Side-chain swaps in a nanobody against an Actinomycetes STAS domain protein

The target, a STAS domain-containing protein from Actinomycetes (possibly one domain of it): LVVYRYDSPLFFANAEDFLRRAEAAVAAAHHPVHWFLLNAEANVEVDLTAVDTLDLLRDRLAARGVEFTMARVKQDLHDQLAAAGFVDRVSEDRIFATLPTAVRAYAAWHREHLGGTPDGLPREILGP

The starting nanobody: QVQLVESGGGSVQAGGSLRLSCAASGQTSSTLAFGWFRQAPGKEREGVAALFTRSGLTYYADSVKGRFTVSLDNAKNTVYLQMNSLKPEDTALYYCAAASRAVYNPLRPDSYDYWGQGTQVTVSA

The predicted pose of the binder on its target:
């Protein structure tokens, strides 16, 4: 599990930087990554380019066997993502109200698919 | 609900080509990925090629890279698998699959929710 927070707005000007940093966070992990968890607390809105970037990230992570998940999605962001169809594509059961809830869901997933519990608690990786 | 119907299978000599089609119908607008899989007798179903509908990214098994091409015609909701330079080891029942939920590892069968009935491909020496 990699927990990532991007502290800049998600829009066309920084979409490529977000992609690069998110993928670098997964590549730098000291263990196999099964879930990428975007902590969206700093992301209050998106434009159409940012939604396309999130879909591209999801597809690239999926190709590596990494599931894209989200936590702390504020209502305005959720409504924008829902209007773009992104919430349906991620599924509501992979969008979490809090980081502890997301970590518990990952632990349950890990037990079901890999057996045992995950090692330790993940550390959040901060982008700019 | 997505329904998938494969066609285009048949017999061909080694070095030949075939194009498989997979017509998708139903709630296809929610489909996130299409995959082609194959199963030879006595073997497990294996991923051959996949296409993500939003990004257009494609992925291939190492055994078919450079020989097979997956594509999507959005207007017809039809996925194609162009198979060139066919080998006897490509002989299998080929399945089309669709995922309407999050896909992780697009060449794994358990990433996919909907499956076709399959079309036979036979490659003779």
């Amino acid at each position: 599990l990699v927990v990532y927070r991007y502290d800049s707005p998600l829009f066309f000007a920084n979409a490529e930087d977000f992609l690069r940093r998110a993928e670098a966070a997964v590549a730098a992990a000291h263990h196999p990554v099964h879930w990428f968890l975007l902590n969206a607390e700093a992301n209050v809105e998106v434009d159409l380019t940012a939604v396309d970037t999130l879909d591209l990230l999801r597809d690239r992570l999926a190709a590596r066997g990494v599931e894209f998940t989200m936590a702390r999605v504020k209502q305005d962001l959720h409504d924008q993502l829902a209007a773009a169809g992104f919430v349906d594509r991620v599924s509501e059961d992979r969008i979490f109200a809090t980081l502890p809830t997301a970590v518990r869901a990952y632990a349950a997933w890990h037990r079901e698919h890999l057996g045992g519990t995950p090692d330790g608690l993940p550390r959040e990786i901060l982008g700019p | 609900q997505v329904q998938l119907v494969e066609s285009g299978g048949g017999s061909v000599q080694a070095g030949g080509s075939l194009r498989l089609s997979c017509a998708a119908s139903g709630q296809t607008s929610s489909t996130l990925a299409f995959g082609w899989f194959r199963q030879a007798p006595g073997k497990e179903r294996e991923g051959v090629a996949a296409l993500f509908t939003r990004s257009g990214l494609t992925y291939y098994a190492d055994s078919v890279k450079g020989r097979f091409t997956v594509s999507l015609d959005n207007a017809k909701n039809t996925v194609y698998l162009q198979m060139n330079s066919l080998k006897p080891e490509d002989t299998a029942l080929y399945y089309c699959a669709a995922a309407s939920r999050a896909v992780y590892n697009p060449l794994r069968p358990d990433s996919y929710d909907y499956w076709g009935q399959g079309t036979q491909v036979t490659v003779s020496a």

The site centres on a target helix carrying D55, L56, D59, A62 and A63, with G65, E67, R89 and D93 nearby. The nanobody's CDR2 lies against that helix, CDR3 reaches from the helix end to E67 and D93, and CDR1 touches R89. Numbering is sequential along each chain, not by an antibody scheme, and every swap is in the nanobody. All structures and effects on binding here come from a model's predictions, not from measurement. Each mutant is built on, and compared with, the best design so far.

Mutant 1 makes two CDR3 swaps, S100K and V103S. S100 has no steady target contact, and V103 only grazes target A62. The pair is expected to hurt and is dropped. The model cannot place this mutant reliably, and such sparse original contacts do not explain why.

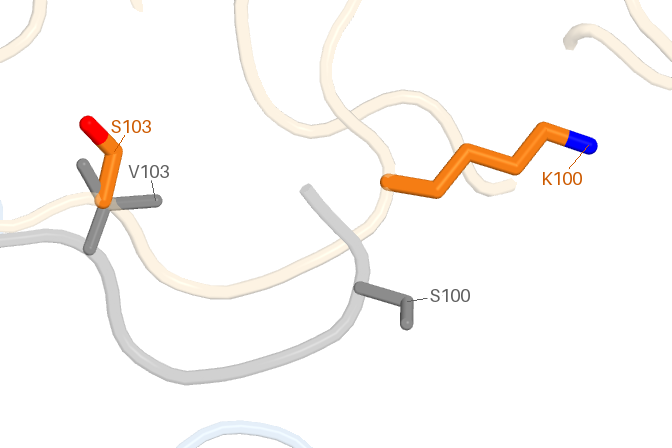
V103S and S100K, with no target residue close enough to draw; close-ups show old side chains in gray, new ones in orange and target residues in blue. Throughout, dashed lines are the polar contacts of just the one model drawn; a bond that most other predictions lack is treated as absent in the text.

Mutant 2 combines S100K, R101T and Y104F in CDR3. S100 has no lasting partner, R101 forms a salt bridge with target D93, and Y104 rests on target G65 and E67. By the model, this mutant is less likely to bind, and its position is uncertain. Threonine cannot replace the salt bridge, which makes R101T a reasonable suspect.

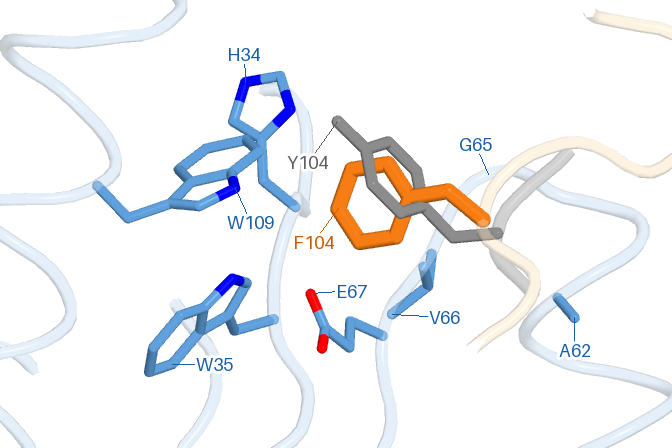
Y104F overlaid on the earlier pose, near target A62, G65, V66 and E67.

Mutant 3 puts two acids into CDR3, R101E and P106D. R101 pairs with target D93, and P106 sits against target A63. These swaps are expected to hurt, and no clear binding geometry emerges. Glutamate would probably repel D93, while aspartate trades a rigid, nonpolar ring for a charge beside alanine.

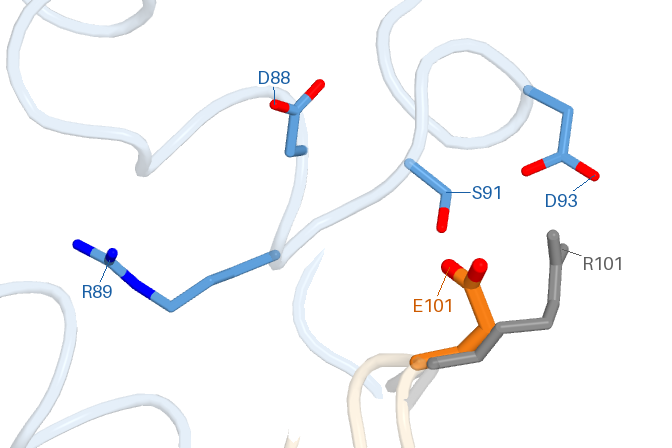
R101E overlaid on the earlier pose, near target D88, R89, S91 and D93.

Mutant 4 pairs F52Y in CDR2 with Y104N in CDR3. F52 lies on target D59 and A62, and Y104 on target G65 and E67. The model finds binding less likely and settles on no arrangement. The added hydroxyl at 52 may not fit against the helix, or asparagine may cover too little surface at 104.

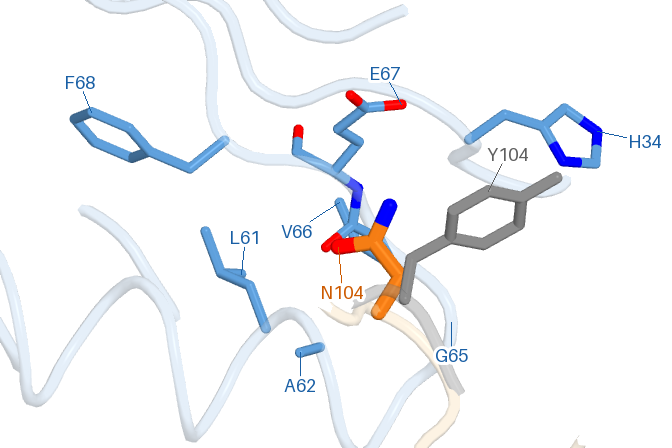
Y104N overlaid on the earlier pose, near target A62, G65, V66 and E67.

Mutant 5 carries F52R and R101T, changing the ring over target D59 and A62 and the partner of target D93. The combination is expected to hurt, with no dependable docking. Arginine near D59 looks attractive on charge alone, but it gives up a flat packing surface, and the D93 salt bridge goes too.

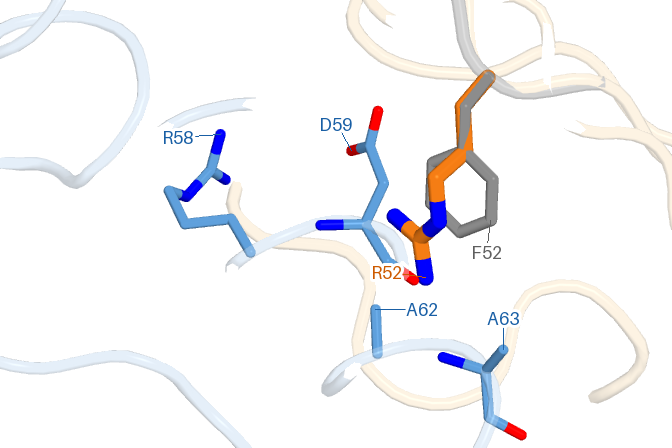
F52R overlaid on the earlier pose, near target R58, D59, A62 and A63.

Mutant 6 has S55D in CDR2, plus R101E and P106G. S55 touches target L56 and hydrogen-bonds to D59 through both side chain and backbone; R101 meets target D93, and P106 target A63. It is less likely to bind, by the model, which leaves its orientation unresolved. Both new acids would face target aspartates, so repulsion is a plausible cause, and glycine may loosen the loop.

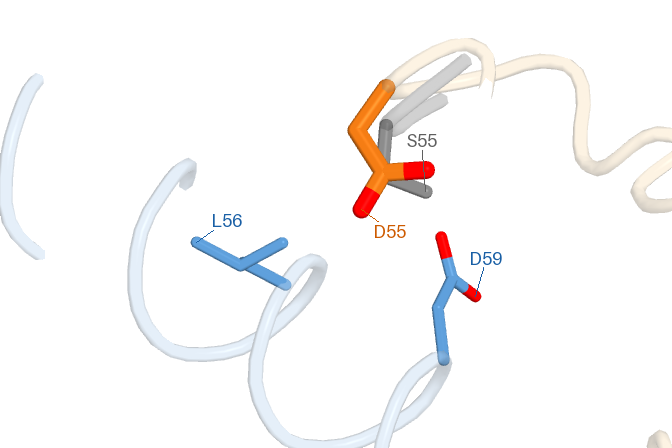
S55D overlaid on the earlier pose, beside target L56 and D59.

Mutant 7 brings in L32I in CDR1, with F52I and R54F. L32 leans on target R89, and F52 on target D59 and A62. R54 makes salt bridges with target D52 and D55, though it lies close to the like-charged R89. The set is expected to hurt, and the predicted complex is unreliable. Losing those salt bridges probably matters, and the branched isoleucines may pack poorly.

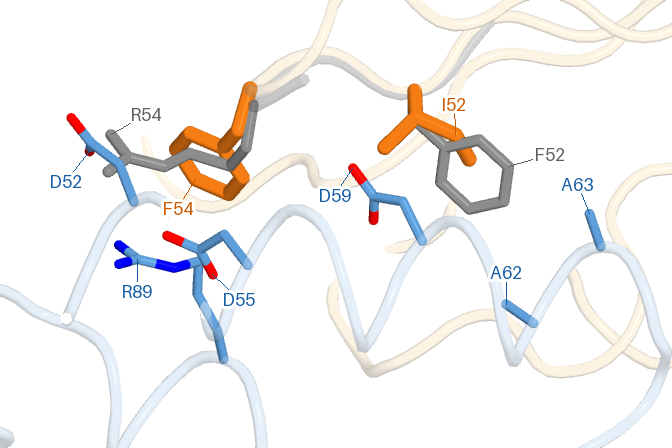
R54F and F52I overlaid on the earlier pose, near target D52, D55, D59, A62 and R89.

Mutant 8 tries R54N and N105Q. R54 pairs with target D52 and D55, while N105 in CDR3 makes a backbone-to-backbone hydrogen bond with target A62. Binding becomes less likely in the model, with no trustworthy placement, so the starting nanobody remains the best design so far. Short, neutral asparagine presumably cannot stand in for arginine beside the acids.

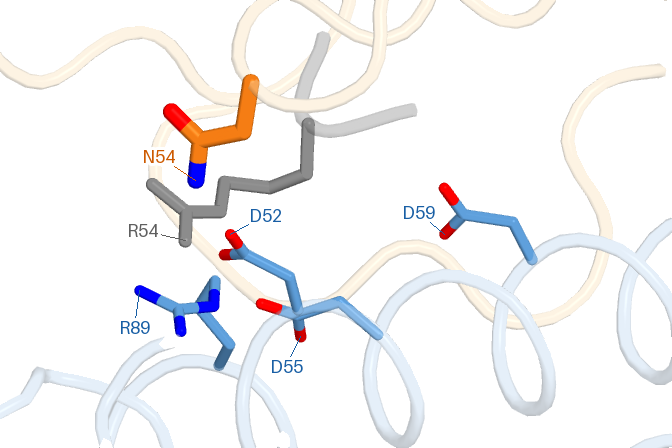
R54N with target D52, D55, D59 and R89.

Mutant 9 combines S55T, S100K and N105G. S55 touches target L56 and hydrogen-bonds to D59, S100 has no steady contact, and N105 bonds to the backbone of target A62. These swaps are expected to help, and all three go into the new best design so far. T55 keeps both D59 hydrogen bonds and adds packing on target D55. K100 brushes target R58 and R89, and G105 lightly touches target A62, A63 and G65 without the old backbone bond. Glycine may let CDR3 settle better at the helix end, though this comparison cannot divide the credit.

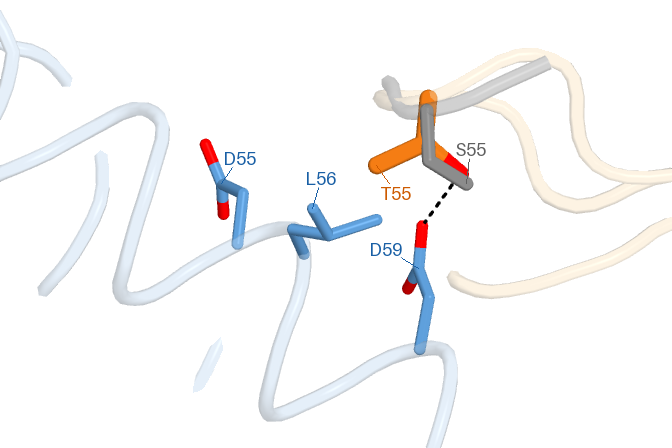
S55T with target D55, L56 and D59.

Mutant 10 makes R54E and, in CDR3, A102L. R54 now bridges to target D55 and lies against R89, while A102 just reaches target A62 and E67. The pair is expected to hurt badly, and the model finds no convincing fit. Glutamate might suit R89, but it would face the acidic D55 and D59. Leucine may also crowd the space at 102.

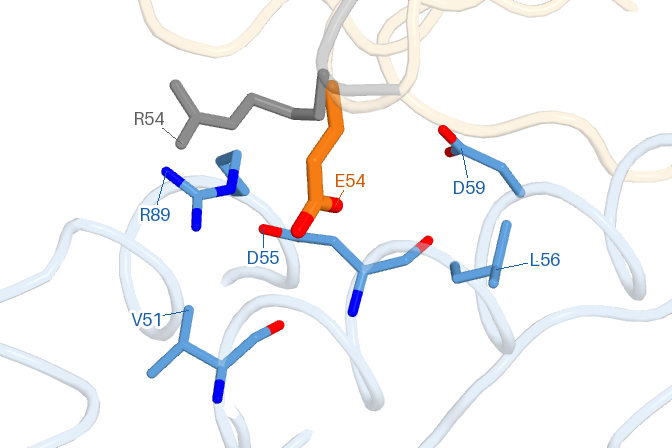
R54E overlaid on the earlier pose, near target D55, L56, D59 and R89.

Mutant 11 introduces S29K in CDR1, R54P and Y104P. S29 has no regular partner, R54 pairs with target D55, and Y104 now only skims target G65 and H113. This one is far less likely to bind, by the model, and has no well-defined position. The salt bridge cannot survive, and two prolines could distort both CDR2 and CDR3.

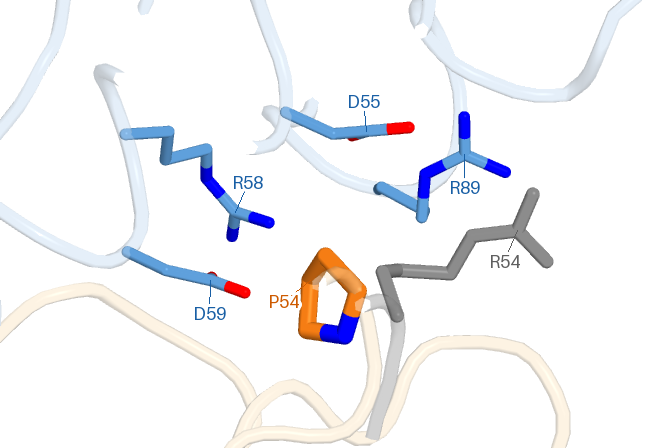
R54P overlaid on the earlier pose, near target D55, R58, D59 and R89.

Mutant 12 applies T55S and V103S. T55 contacts target D55 and L56 and hydrogen-bonds to D59, while V103 grazes target G65. By the model it is more likely to bind, so it becomes the best design so far. S55 loses the D55 packing but keeps the D59 bonds, and S103 still only grazes G65; serine may suit a spot with so little to pack against. This sequence differs from mutant 1 only by N105G, so the glycine is expected to help when K100 and S103 are present.

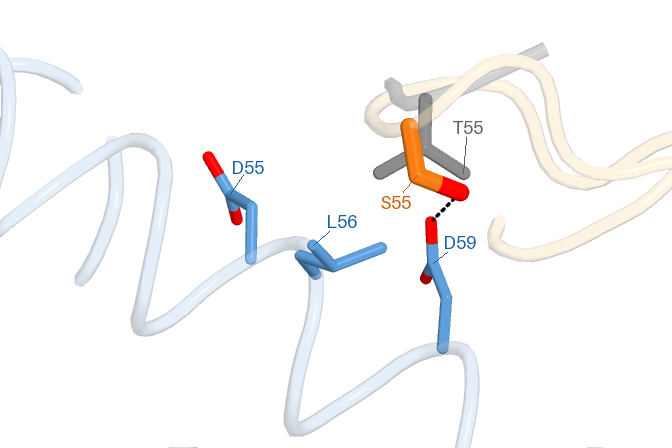
T55S with target D55, L56 and D59.

Mutant 13 shortens two leucines with L32V and L57S. L32 now rests on target A62, and L57 in CDR2 lies against target L56 and R60. The change is expected to hurt a great deal, leaving the docking uncertain. Both swaps remove nonpolar surface, which probably weakens packing along the helix.

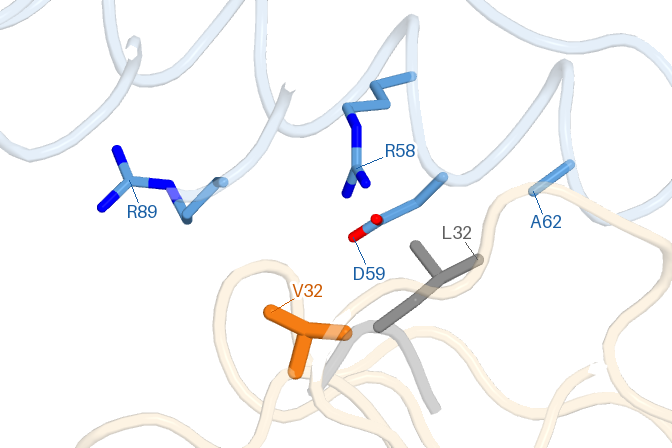
L32V with target R58, D59, A62 and R89.

Mutant 14 consists of L32Y, S103V and G105R. L32 sits on target A62, S103 brushes target G65, and G105 lies lightly against target A62, A63 and G65. The model rates binding much less likely and gives no firm arrangement. Tyrosine and arginine both add bulk near A62, where there may be little room.

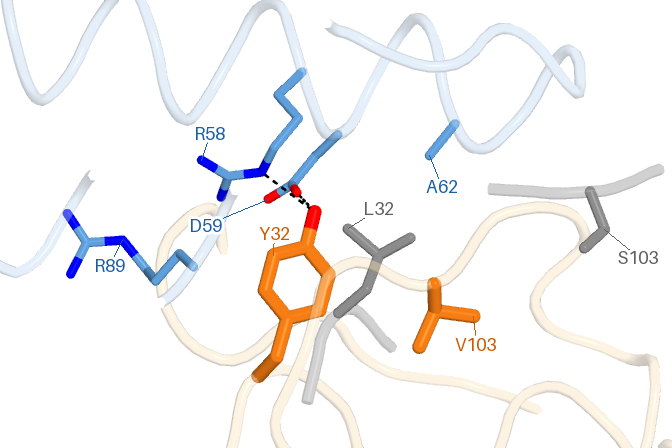
L32Y and S103V with target R58, D59, A62 and R89.

Mutant 15 joins T31I in CDR1 with S103V. T31 has no steady contact, and S103 barely reaches target G65. The swaps are expected to hurt and are not kept. I31 still finds no partner, and V103 grazes target A62. Nanobody Y104 gains a hydrogen bond to target E67 and packing on target W109, but nanobody A102 loses its packing on A62. Valine may shift the loop unfavorably, which would fit mutant 12, although neither mutant changes 103 alone.

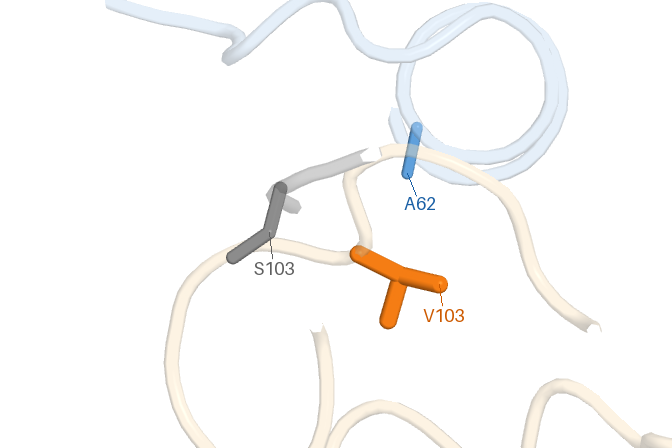
S103V beside target A62.

Mutant 16 makes F52E, S103L and G105F. F52 covers target D59, A62 and A63, while S103 and G105 make glancing contacts around target G65. It is far less likely to bind, by the model, which cannot position it with confidence. An acid replacing the ring beside D59 is a likely problem, as are two large side chains at the helix end.

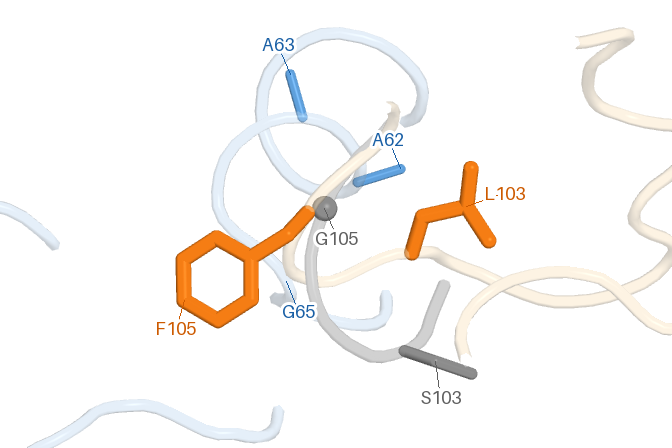
G105F and S103L overlaid on the earlier pose, near target A62, A63 and G65.

Mutant 17 adds two positive charges, L57R and G105K. L57 packs against target L56 and R60, and G105 skims target A62, A63 and G65. Together they are expected to hurt severely, and no reliable complex appears. Arginine would put a like charge next to R60, and lysine again fills the space that glycine leaves open.

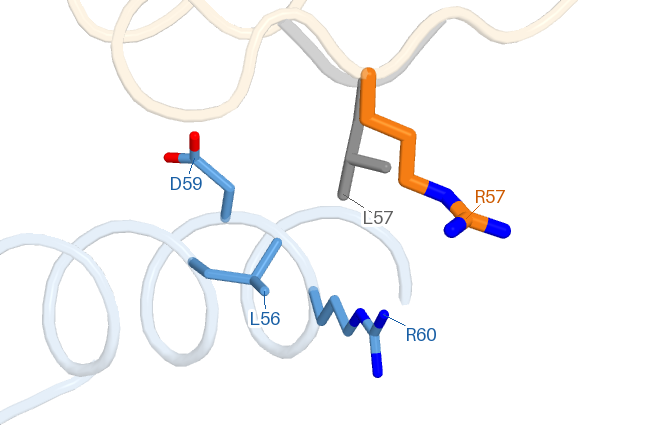
L57R overlaid on the earlier pose, near target L56, D59 and R60.

Mutant 18 pairs Y104F with D113A, both in CDR3. Y104 only grazes target G65, and the nanobody's D113 has no steady contact. The pair is expected to help, and both swaps are kept. F104 lightly touches target G65 and L114, while A113 stays out of contact. Phenylalanine may suit the nearby leucine, or losing an acid may favor approach to this acidic site, but the contacts are too slight to say.

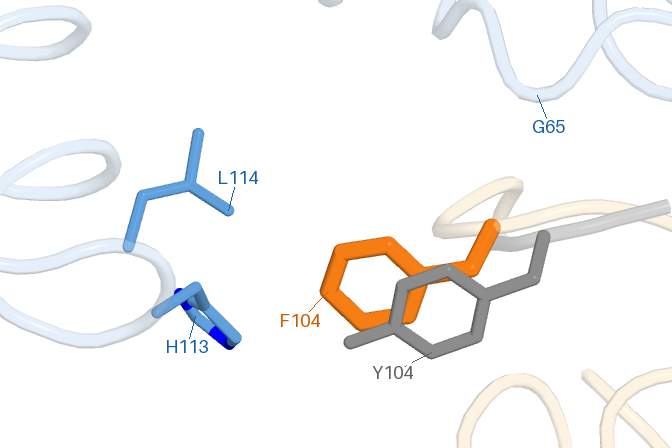
Y104F with target G65, H113 and L114.

The best design overall is mutant 18, which differs from the start by S100K, V103S, Y104F, N105G and D113A: QVQLVESGGGSVQAGGSLRLSCAASGQTSSTLAFGWFRQAPGKEREGVAALFTRSGLTYYADSVKGRFTVSLDNAKNTVYLQMNSLKPEDTALYYCAAAKRASFGPLRPDSYAYWGQGTQVTVSA

By the model it is far more likely to bind than the starting nanobody, though the predicted interface is only moderately certain.

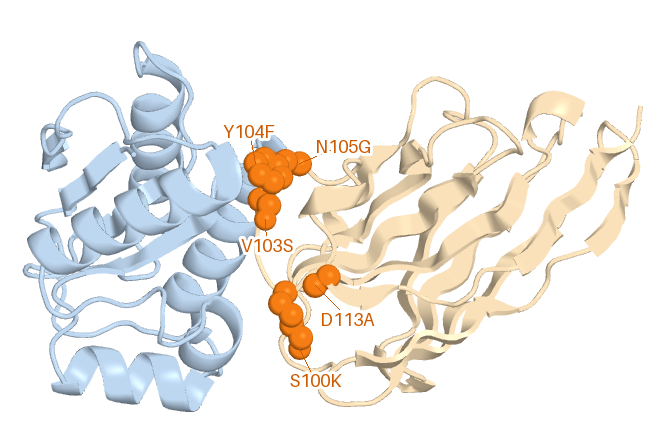
The whole final complex, with the target in pale blue, the nanobody in pale orange and side chains that differ from the start as orange spheres.

So what does this target want? The predictions favor positive charge facing its aspartates, with nanobody R54 on target D55 and nanobody R101 on target D93. They favor a small hydroxyl residue at nanobody position 55, serine or threonine, to hydrogen-bond with target D59. Nonpolar and aromatic side chains cover the helix: the nanobody's F52 lies on target D59, A62 and A63, its L32 on A62, its L57 on L56, and its Y59 and P106 on A63.

In CDR3, the predictions favor small residues near the helix end, with A102, S103 and especially G105. K100, which makes a backbone hydrogen bond to target R58 in the final model, and F104 appear in both favored and disfavored mutants, so their value seems to depend on the rest of the loop.

The predictions argue against acids at nanobody positions 52, 54, 55 and 101, against losing either arginine, against replacing F52 or the leucines at 32 and 57, and against bulk at 105. Every mutant carries several swaps, so most of these preferences are inferred from recurring patterns.